Side-chain substitutions in a minibinder against a sigma 54 modulation/S30EA-like ribosomal protein

The target is a sigma 54 modulation/S30EA-like ribosomal protein from Acidimicrobiales.

Target sequence: MTDHPPIVAEALTVHGTLYPDEYAALIEHWSKLDHRLRSFDRHSIGLDLHVHDRDTSSQRVILEATIPGFAPFVAKDDSRDLGASLNHVRDEMIRQLGDAKNKTEPRNNRRLRRTARRSSPDA

Starting binder sequence: ESPAGRAARKLLEELGRIKPEEVPIMAPFMLAKIGRLVDLAARADDEERAKLEEFIARVRRALEELVRANREWEFRERRRGN

Predicted complex (target, then binder):
């Protein structure tokens, strides 16, 4: 409400065809990605969305995230349903960022290995 | 090139691709990006800040020109719609 603009709104560059109404809707629908990005330095985040060959059988969506100290994050989808592709690359990026953040939180995680597997996944 | 310098260059390029009729929807997002550049400039050393402030001034002028172009486009559209 009185918070800063979403990180996605500040950092996103779109390449290819995405109409203004779709751009605005994307910012709104990508709030979960915005929340994940708050774990990183918001001023250093780069986001690049590529929409190739829109409305053809070769339509492809690529989302790239660039954060200093990490290898580039890349999510891709080939659906003709642009909305579905945008949702998919959003969700995959959230997963990759979460995995990367867990690998870089070292000390407390090492201690937690000794305390138990209370949250271990059931088979 | 610094992350801030790259962001400024991308923003100038992005502004160059915005059509006048797209400005009402796109301008708030461009303003959010300018705000990020201002924040980055405040965090930079004196030399980098001077460069960023020059980019910010260029970006603001480009956006102002787009807003003016949008107003002209809207005026022409109303005349056609008579």
């Amino acid at each position: 409400m009185t918070d800063h603009p979403p990180i996605v709104a500040e950092a996103l560059t779109v390449h290819g065809t995405l109409y203004p109404d779709e751009y605005a809707a994307l910012i709104e629908h990508w709030s979960k990605l915005d929340h994940r990005l708050r774990s990183f330095d918001r001023h250093s985040i780069g986001l690049d969305l590529h929409v190739h060959d829109r409305d053809t059988s070769s339509q492809r969506v690529i989302l790239e995230a660039t954060i200093p100290g990490f290898a580039p994050f890349v999510a891709k989808d080939d659906s003709r349903d642009l909305g579905a592709s945008l949702n998919h690359v959003r969700d995959e990026m959230i997963r990759q960022l979460g995995d990367a953040k867990n690998k870089t939180e070292p000390r407390n995680n090492r201690r937690l290995r000794r305390t138990a597997r209370r949250s271990s996944p059931d088979a | 090139e610094s992350p801030a310098g790259r962001a400024a260059r991308k923003l100038l390029e992005e502004l160059g691709r915005i059509k006048p009729e797209e400005v009402p929807i796109m301008a708030p997002f461009m303003l959010a990006k300018i705000g990020r550049l201002v924040d980055l400039a405040a965090r930079a050393d004196d030399e980098e800040r001077a460069k960023l402030e020059e980019f910010i001034a260029r970006v603001r002028r480009a956006l102002e020109e787009l807003v003016r172009a949008n107003r002209e486009w809207e005026f022409r559209e109303r005349r056609r719609g008579n």

All the structures here are computed rather than measured, so read every effect on binding as a prediction too.

1. E14I, in helix 1 of the binder, sends computed binding far down from that of the starting design, which remains the parent (the best design so far, on which each variant is built). The glutamate only grazes target L12, T13 and Y23, yet with isoleucine the binder can no longer be placed reliably on the target. Such light contacts don't explain the loss. Glutamate's charge or its greater tendency to form a helix may matter.

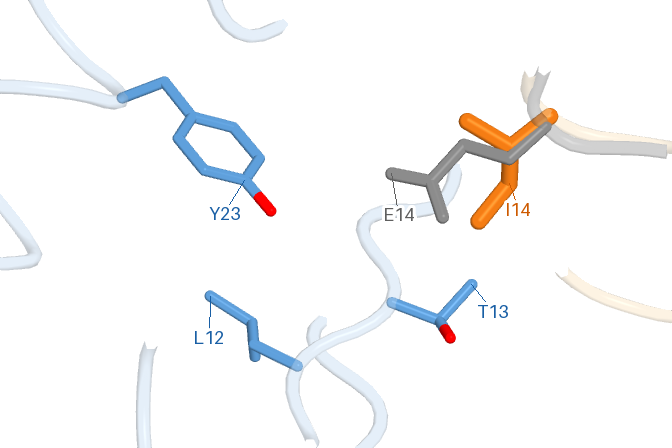
E14I laid onto the parent's pose, with the old side chain in gray, the new one in orange and target L12, T13 and Y23 in blue. In every panel, a dashed line is a polar contact in that particular model; only those that persist from model to model count as bonds in the text.

2. I25L, in helix 2, is predicted to impair binding. Isoleucine rests against target P20. Leucine keeps that contact and also reaches target D21 and A24, while binder R43 gains a salt bridge to target D41. The added contacts don't account for the decline, a reminder that touching more of the target need not mean fitting it better. The parent keeps I25.

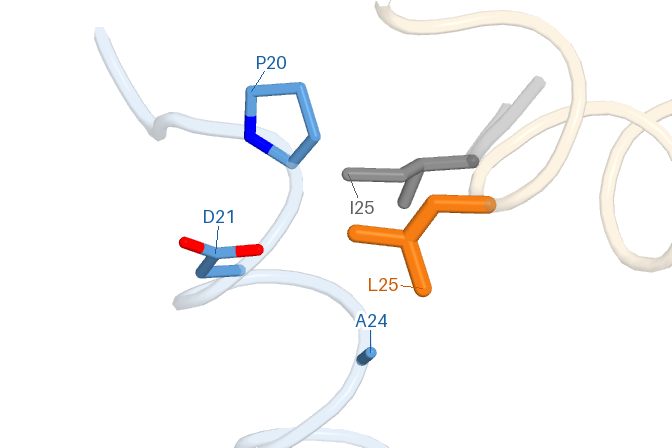
I25L beside target P20, D21 and A24.

3. M26R, also in helix 2, comes out far behind in the prediction and is dropped. Methionine lies against target P20 and Y23, whose rings suit a flexible, nonpolar chain. The arginine variant has no dependable binding position, plausibly because it brings a charge onto a surface that offers little to replace the surrounding water.

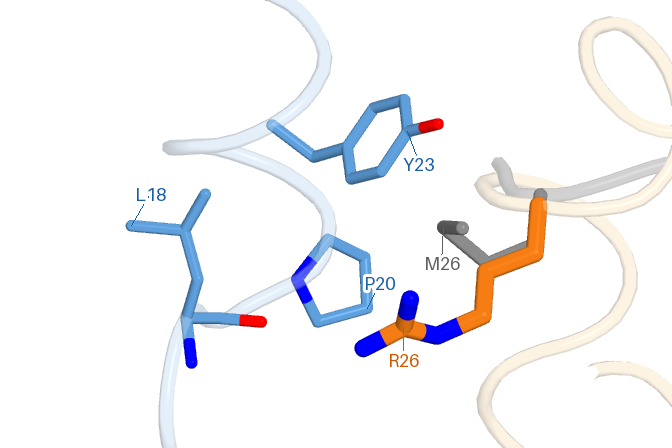
M26R laid onto the parent's pose, with target L18, P20 and Y23.

4. With A7F in helix 1, computed binding goes up. Alanine makes no lasting contact, whereas phenylalanine reaches target A11, and binder R17 gains a hydrogen bond to the backbone of target V14. The larger hydrophobic side chain probably fills space between helix 1 and the target. This variant becomes the parent.

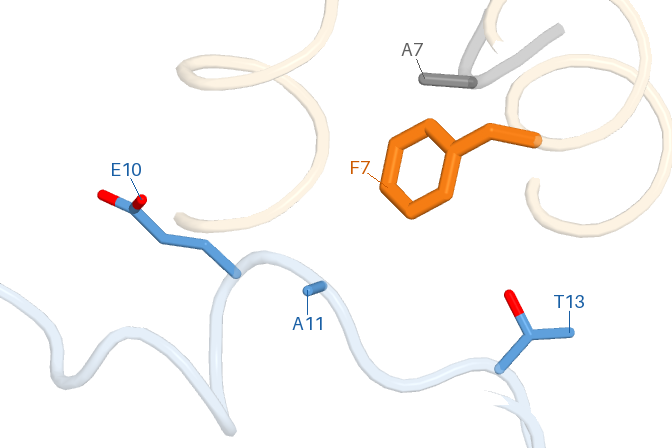
A7F with target E10, A11 and T13.

5. F7G is predicted to impair binding severely, so F7 stays. Glycine gives up the contact with target A11. Binder E14 also loses its packing against target T13, and binder R17 its backbone hydrogen bond, although binder A32 picks up target A9. Removing the side chain likely leaves a gap, and glycine's flexibility may loosen the helix as well.

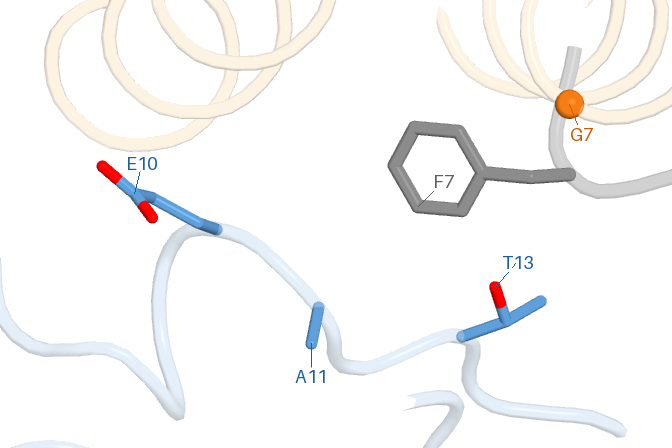
F7G with target E10, A11 and T13.

6. K10R, in helix 1, leaves computed binding about level, and the parent keeps lysine. Both side chains lie against target T13 and form a salt bridge with target D48, but only lysine also packs against target H15. The variant loses the contacts from binder F7 to target A11 and from binder R17 to target V14, so neither looks essential. Keeping a positive charge opposite the aspartate may be what counts.

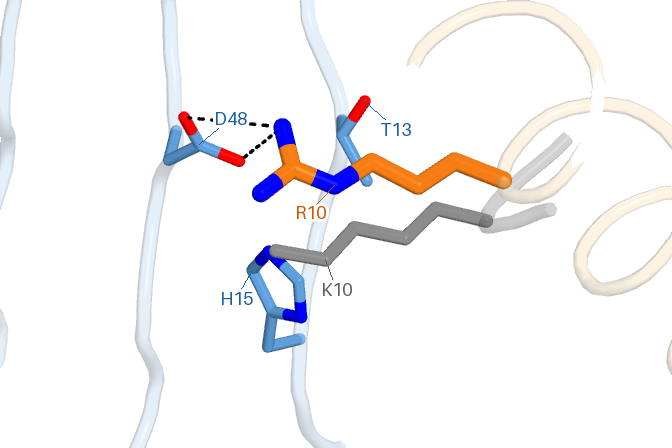
K10R near target T13, H15 and D48.

7. F7I roughly ties with the parent in the prediction and is not carried forward. Isoleucine loses the packing against target A11 and just brushes target H43, while binder R36 trades a backbone hydrogen bond to target H43 for one to target E10. This suggests that hydrophobic bulk can serve at position 7 without an aromatic ring.

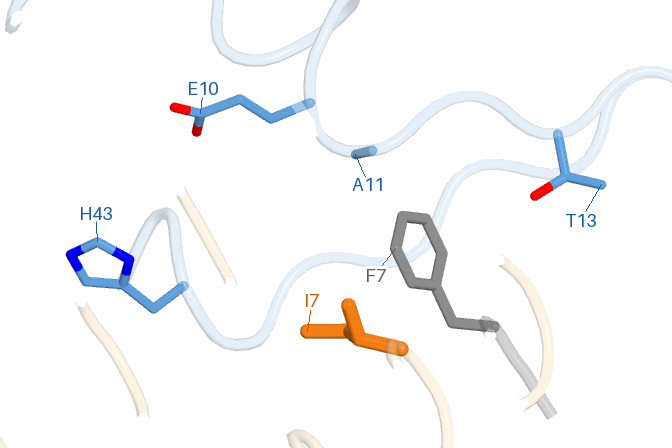
F7I with target E10, A11, T13 and H43.

8. Computed binding goes down sharply with I25E, which is discarded. Glutamate still touches target P20, but it may be costly to hold a charge against that nonpolar ring, close to the acidic target D21. Contacts shift farther away too: binder R6 replaces binder K10 in the salt bridge to target D48, and binder K33 gains a hydrogen bond to target Y23.

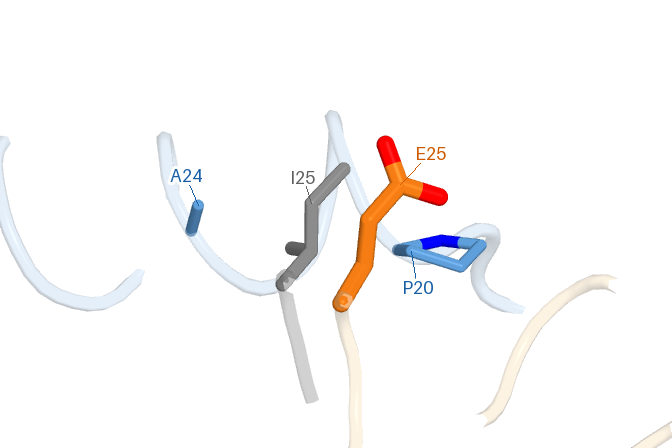
I25E beside target P20 and A24.

9. L40Q, in helix 2, makes little difference to predicted binding, so leucine is retained. Leucine packs against target H43, whereas glutamine forms a hydrogen bond to that residue's backbone. The polar interaction seems to be a fair exchange for the nonpolar one.

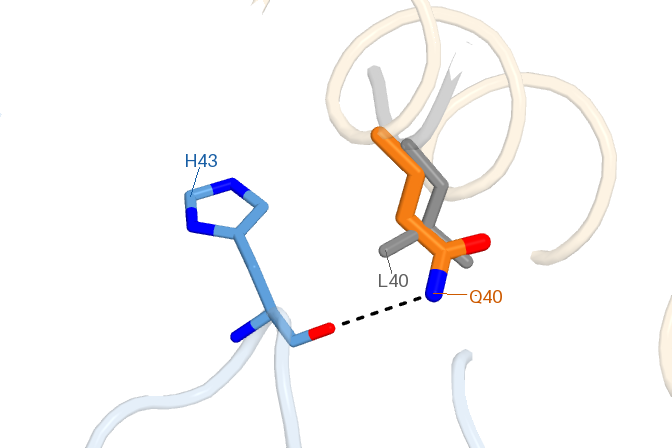
L40Q next to target H43.

10. L11V, in helix 1, comes out ahead in the prediction and joins A7F in the parent. Neither leucine nor valine is in steady contact with the target, so the effect is presumably indirect, with the smaller side chain perhaps letting the helices settle differently. Binder F7 now reaches target T13 as binder E14 leaves it. Binder A32 moves from target P5 to E10, and binder K33 gains a hydrogen bond to the backbone of target A9.

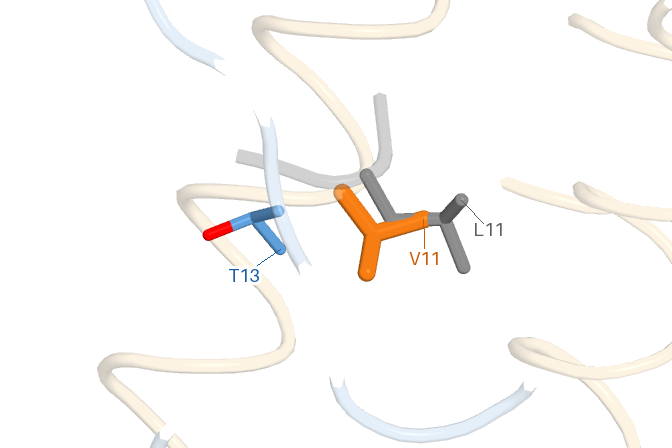
L11V shown with target T13.

11. A32Y, in helix 2, brings computed binding down and is not kept. Alanine touches target E10, and tyrosine extends that to target P5 and A9. The wider contact doesn't explain the result, though the long, rigid side chain may fit awkwardly or leave its hydroxyl poorly placed.

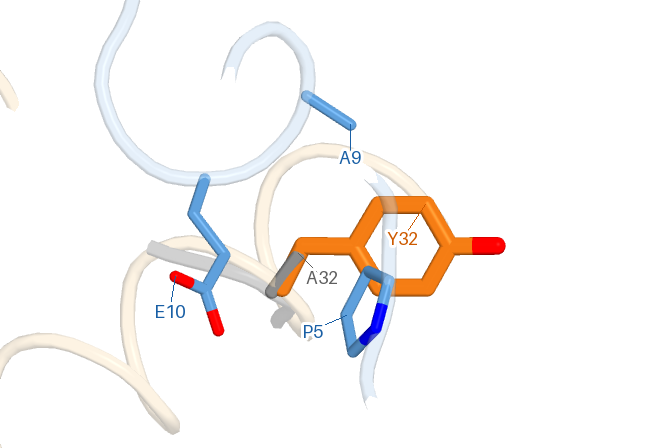
A32Y among target P5, A9 and E10.

12. M26Q falls far behind the parent in the prediction, and methionine stays. The packing against target P20 and Y23 gives way to a complex that cannot be modeled with confidence. Glutamine is neutral and close to methionine in size, so charge and length cannot be the whole story at this position. Together with M26R, it points to a need for a nonpolar side chain.

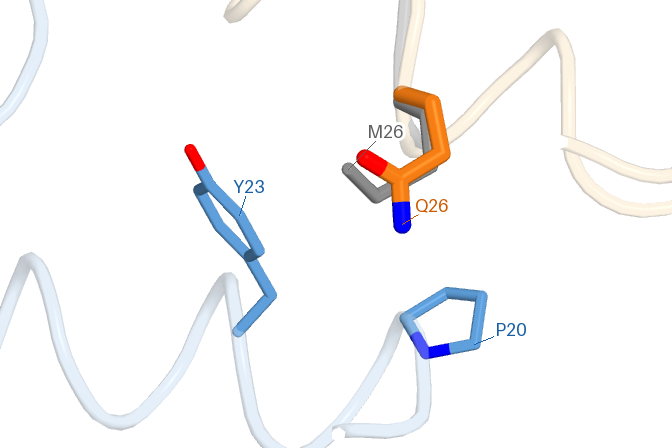
M26Q laid onto the parent's pose, with target P20 and Y23.

13. F7H is predicted to impair binding, leaving the parent unchanged. Phenylalanine covers target A11 and T13, while histidine only skims target E10. Binder K10 also loses target H15, binder A32 loses target E10, and binder K33 loses its bond to target A9. Since isoleucine is tolerated here, histidine's ring is probably too polar for the site.

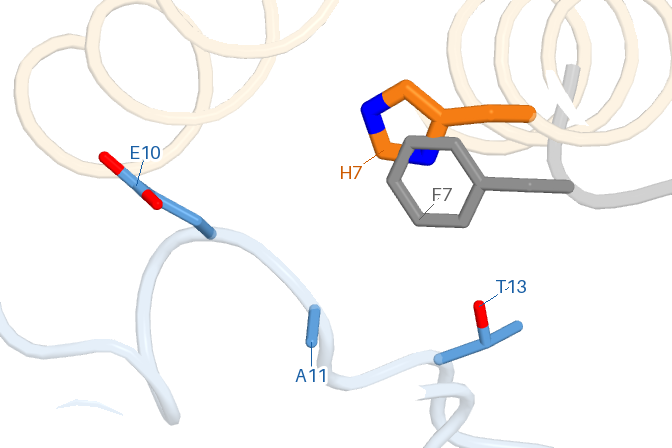
F7H with target E10, A11 and T13.

14. A32I is predicted to improve binding, and the variant becomes the parent. Isoleucine keeps alanine's contact with target E10 and adds target P5 and A9, although binder K33 stops packing against target E10 and binder R36 lets go of target H43. Tyrosine reaches the same residues with the opposite outcome, so a compact, wholly nonpolar shape likely fits this proline and alanine patch better.

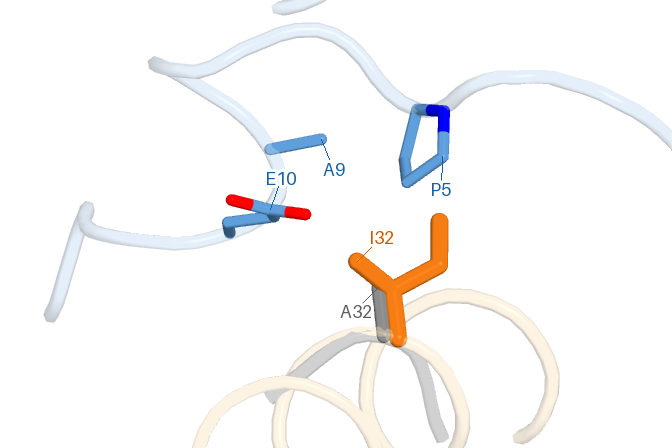
A32I among target P5, A9 and E10.

15. With I25Y, computed binding holds about steady, and the parent keeps isoleucine. Either side chain rests on target P20, and aromatic rings often pack well against proline. The position appears to have room for a larger residue, although the leucine result suggests that hydrophobicity alone is not enough.

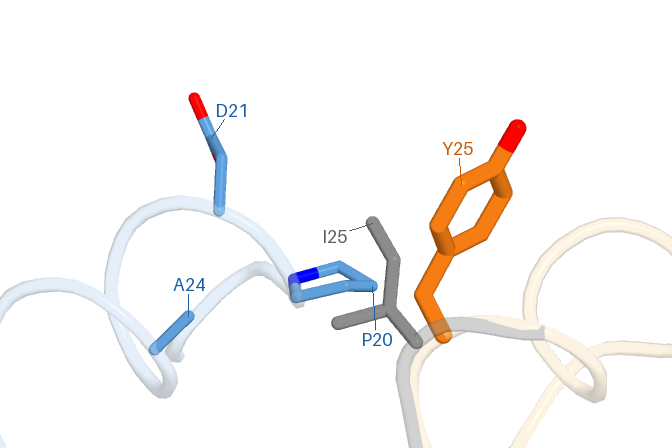
I25Y beside target P20, D21 and A24.

16. K33I, in helix 2, drives computed binding far down and is rejected. In the parent, lysine donates hydrogen bonds to the backbone of target A9 and L12 and to the side chain of target Y23. Isoleucine's side chain can make none of these, and the variant finds no reliable position on the target. The lysine probably acts as a polar anchor.

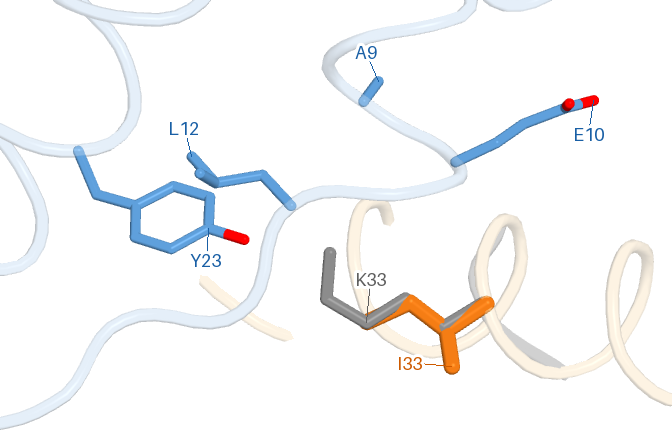
K33I laid onto the parent's pose, with target A9, E10, L12 and Y23.

The best design overall carries A7F, L11V and A32I, and it comes out far ahead of the start in the prediction, with a confidently modeled interface.

Final binder sequence: ESPAGRFARKVLEELGRIKPEEVPIMAPFMLIKIGRLVDLAARADDEERAKLEEFIARVRRALEELVRANREWEFRERRRGN

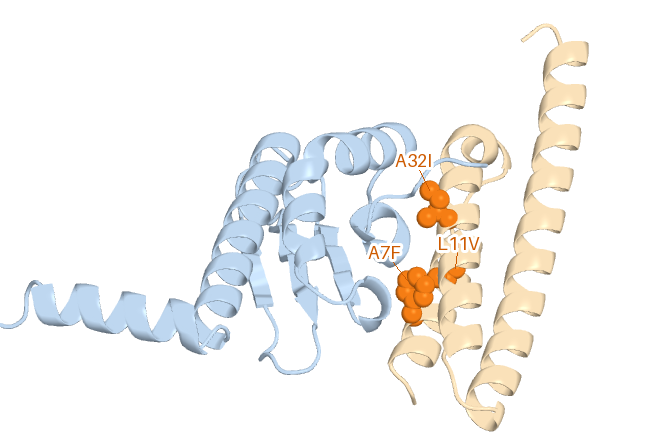
The final complex, with the target in pale blue, the binder in pale orange and the side chains changed by A7F, L11V and A32I as orange spheres.

On binder helix 2, the predictions favor nonpolar packing around a polar anchor. Binder M26 covers target P20 and Y23, and binder F29, which is never varied, lies against target Y23, A24 and I27. Isoleucine or tyrosine suits binder position 25, and a compact hydrophobic residue at position 32 suits target P5, A9 and E10. Binder K33 supplies hydrogen bonds to the target's backbone and Y23, while position 40 accepts either leucine or glutamine.

On binder helix 1, they favor a bulky hydrophobic residue at position 7, near target A11 and T13, and lysine or arginine at position 10, opposite target D48. They also prefer valine to leucine at position 11 and glutamate to isoleucine at position 14, though these sites make little or no direct contact.

The largest predicted losses mark what to avoid in the binder: charged or polar replacements for M26, an acid at 25, glycine at 7, and isoleucine in place of E14 or K33. Histidine at 7, leucine at 25 and tyrosine at 32 are also disfavored, the last two despite touching more of the target.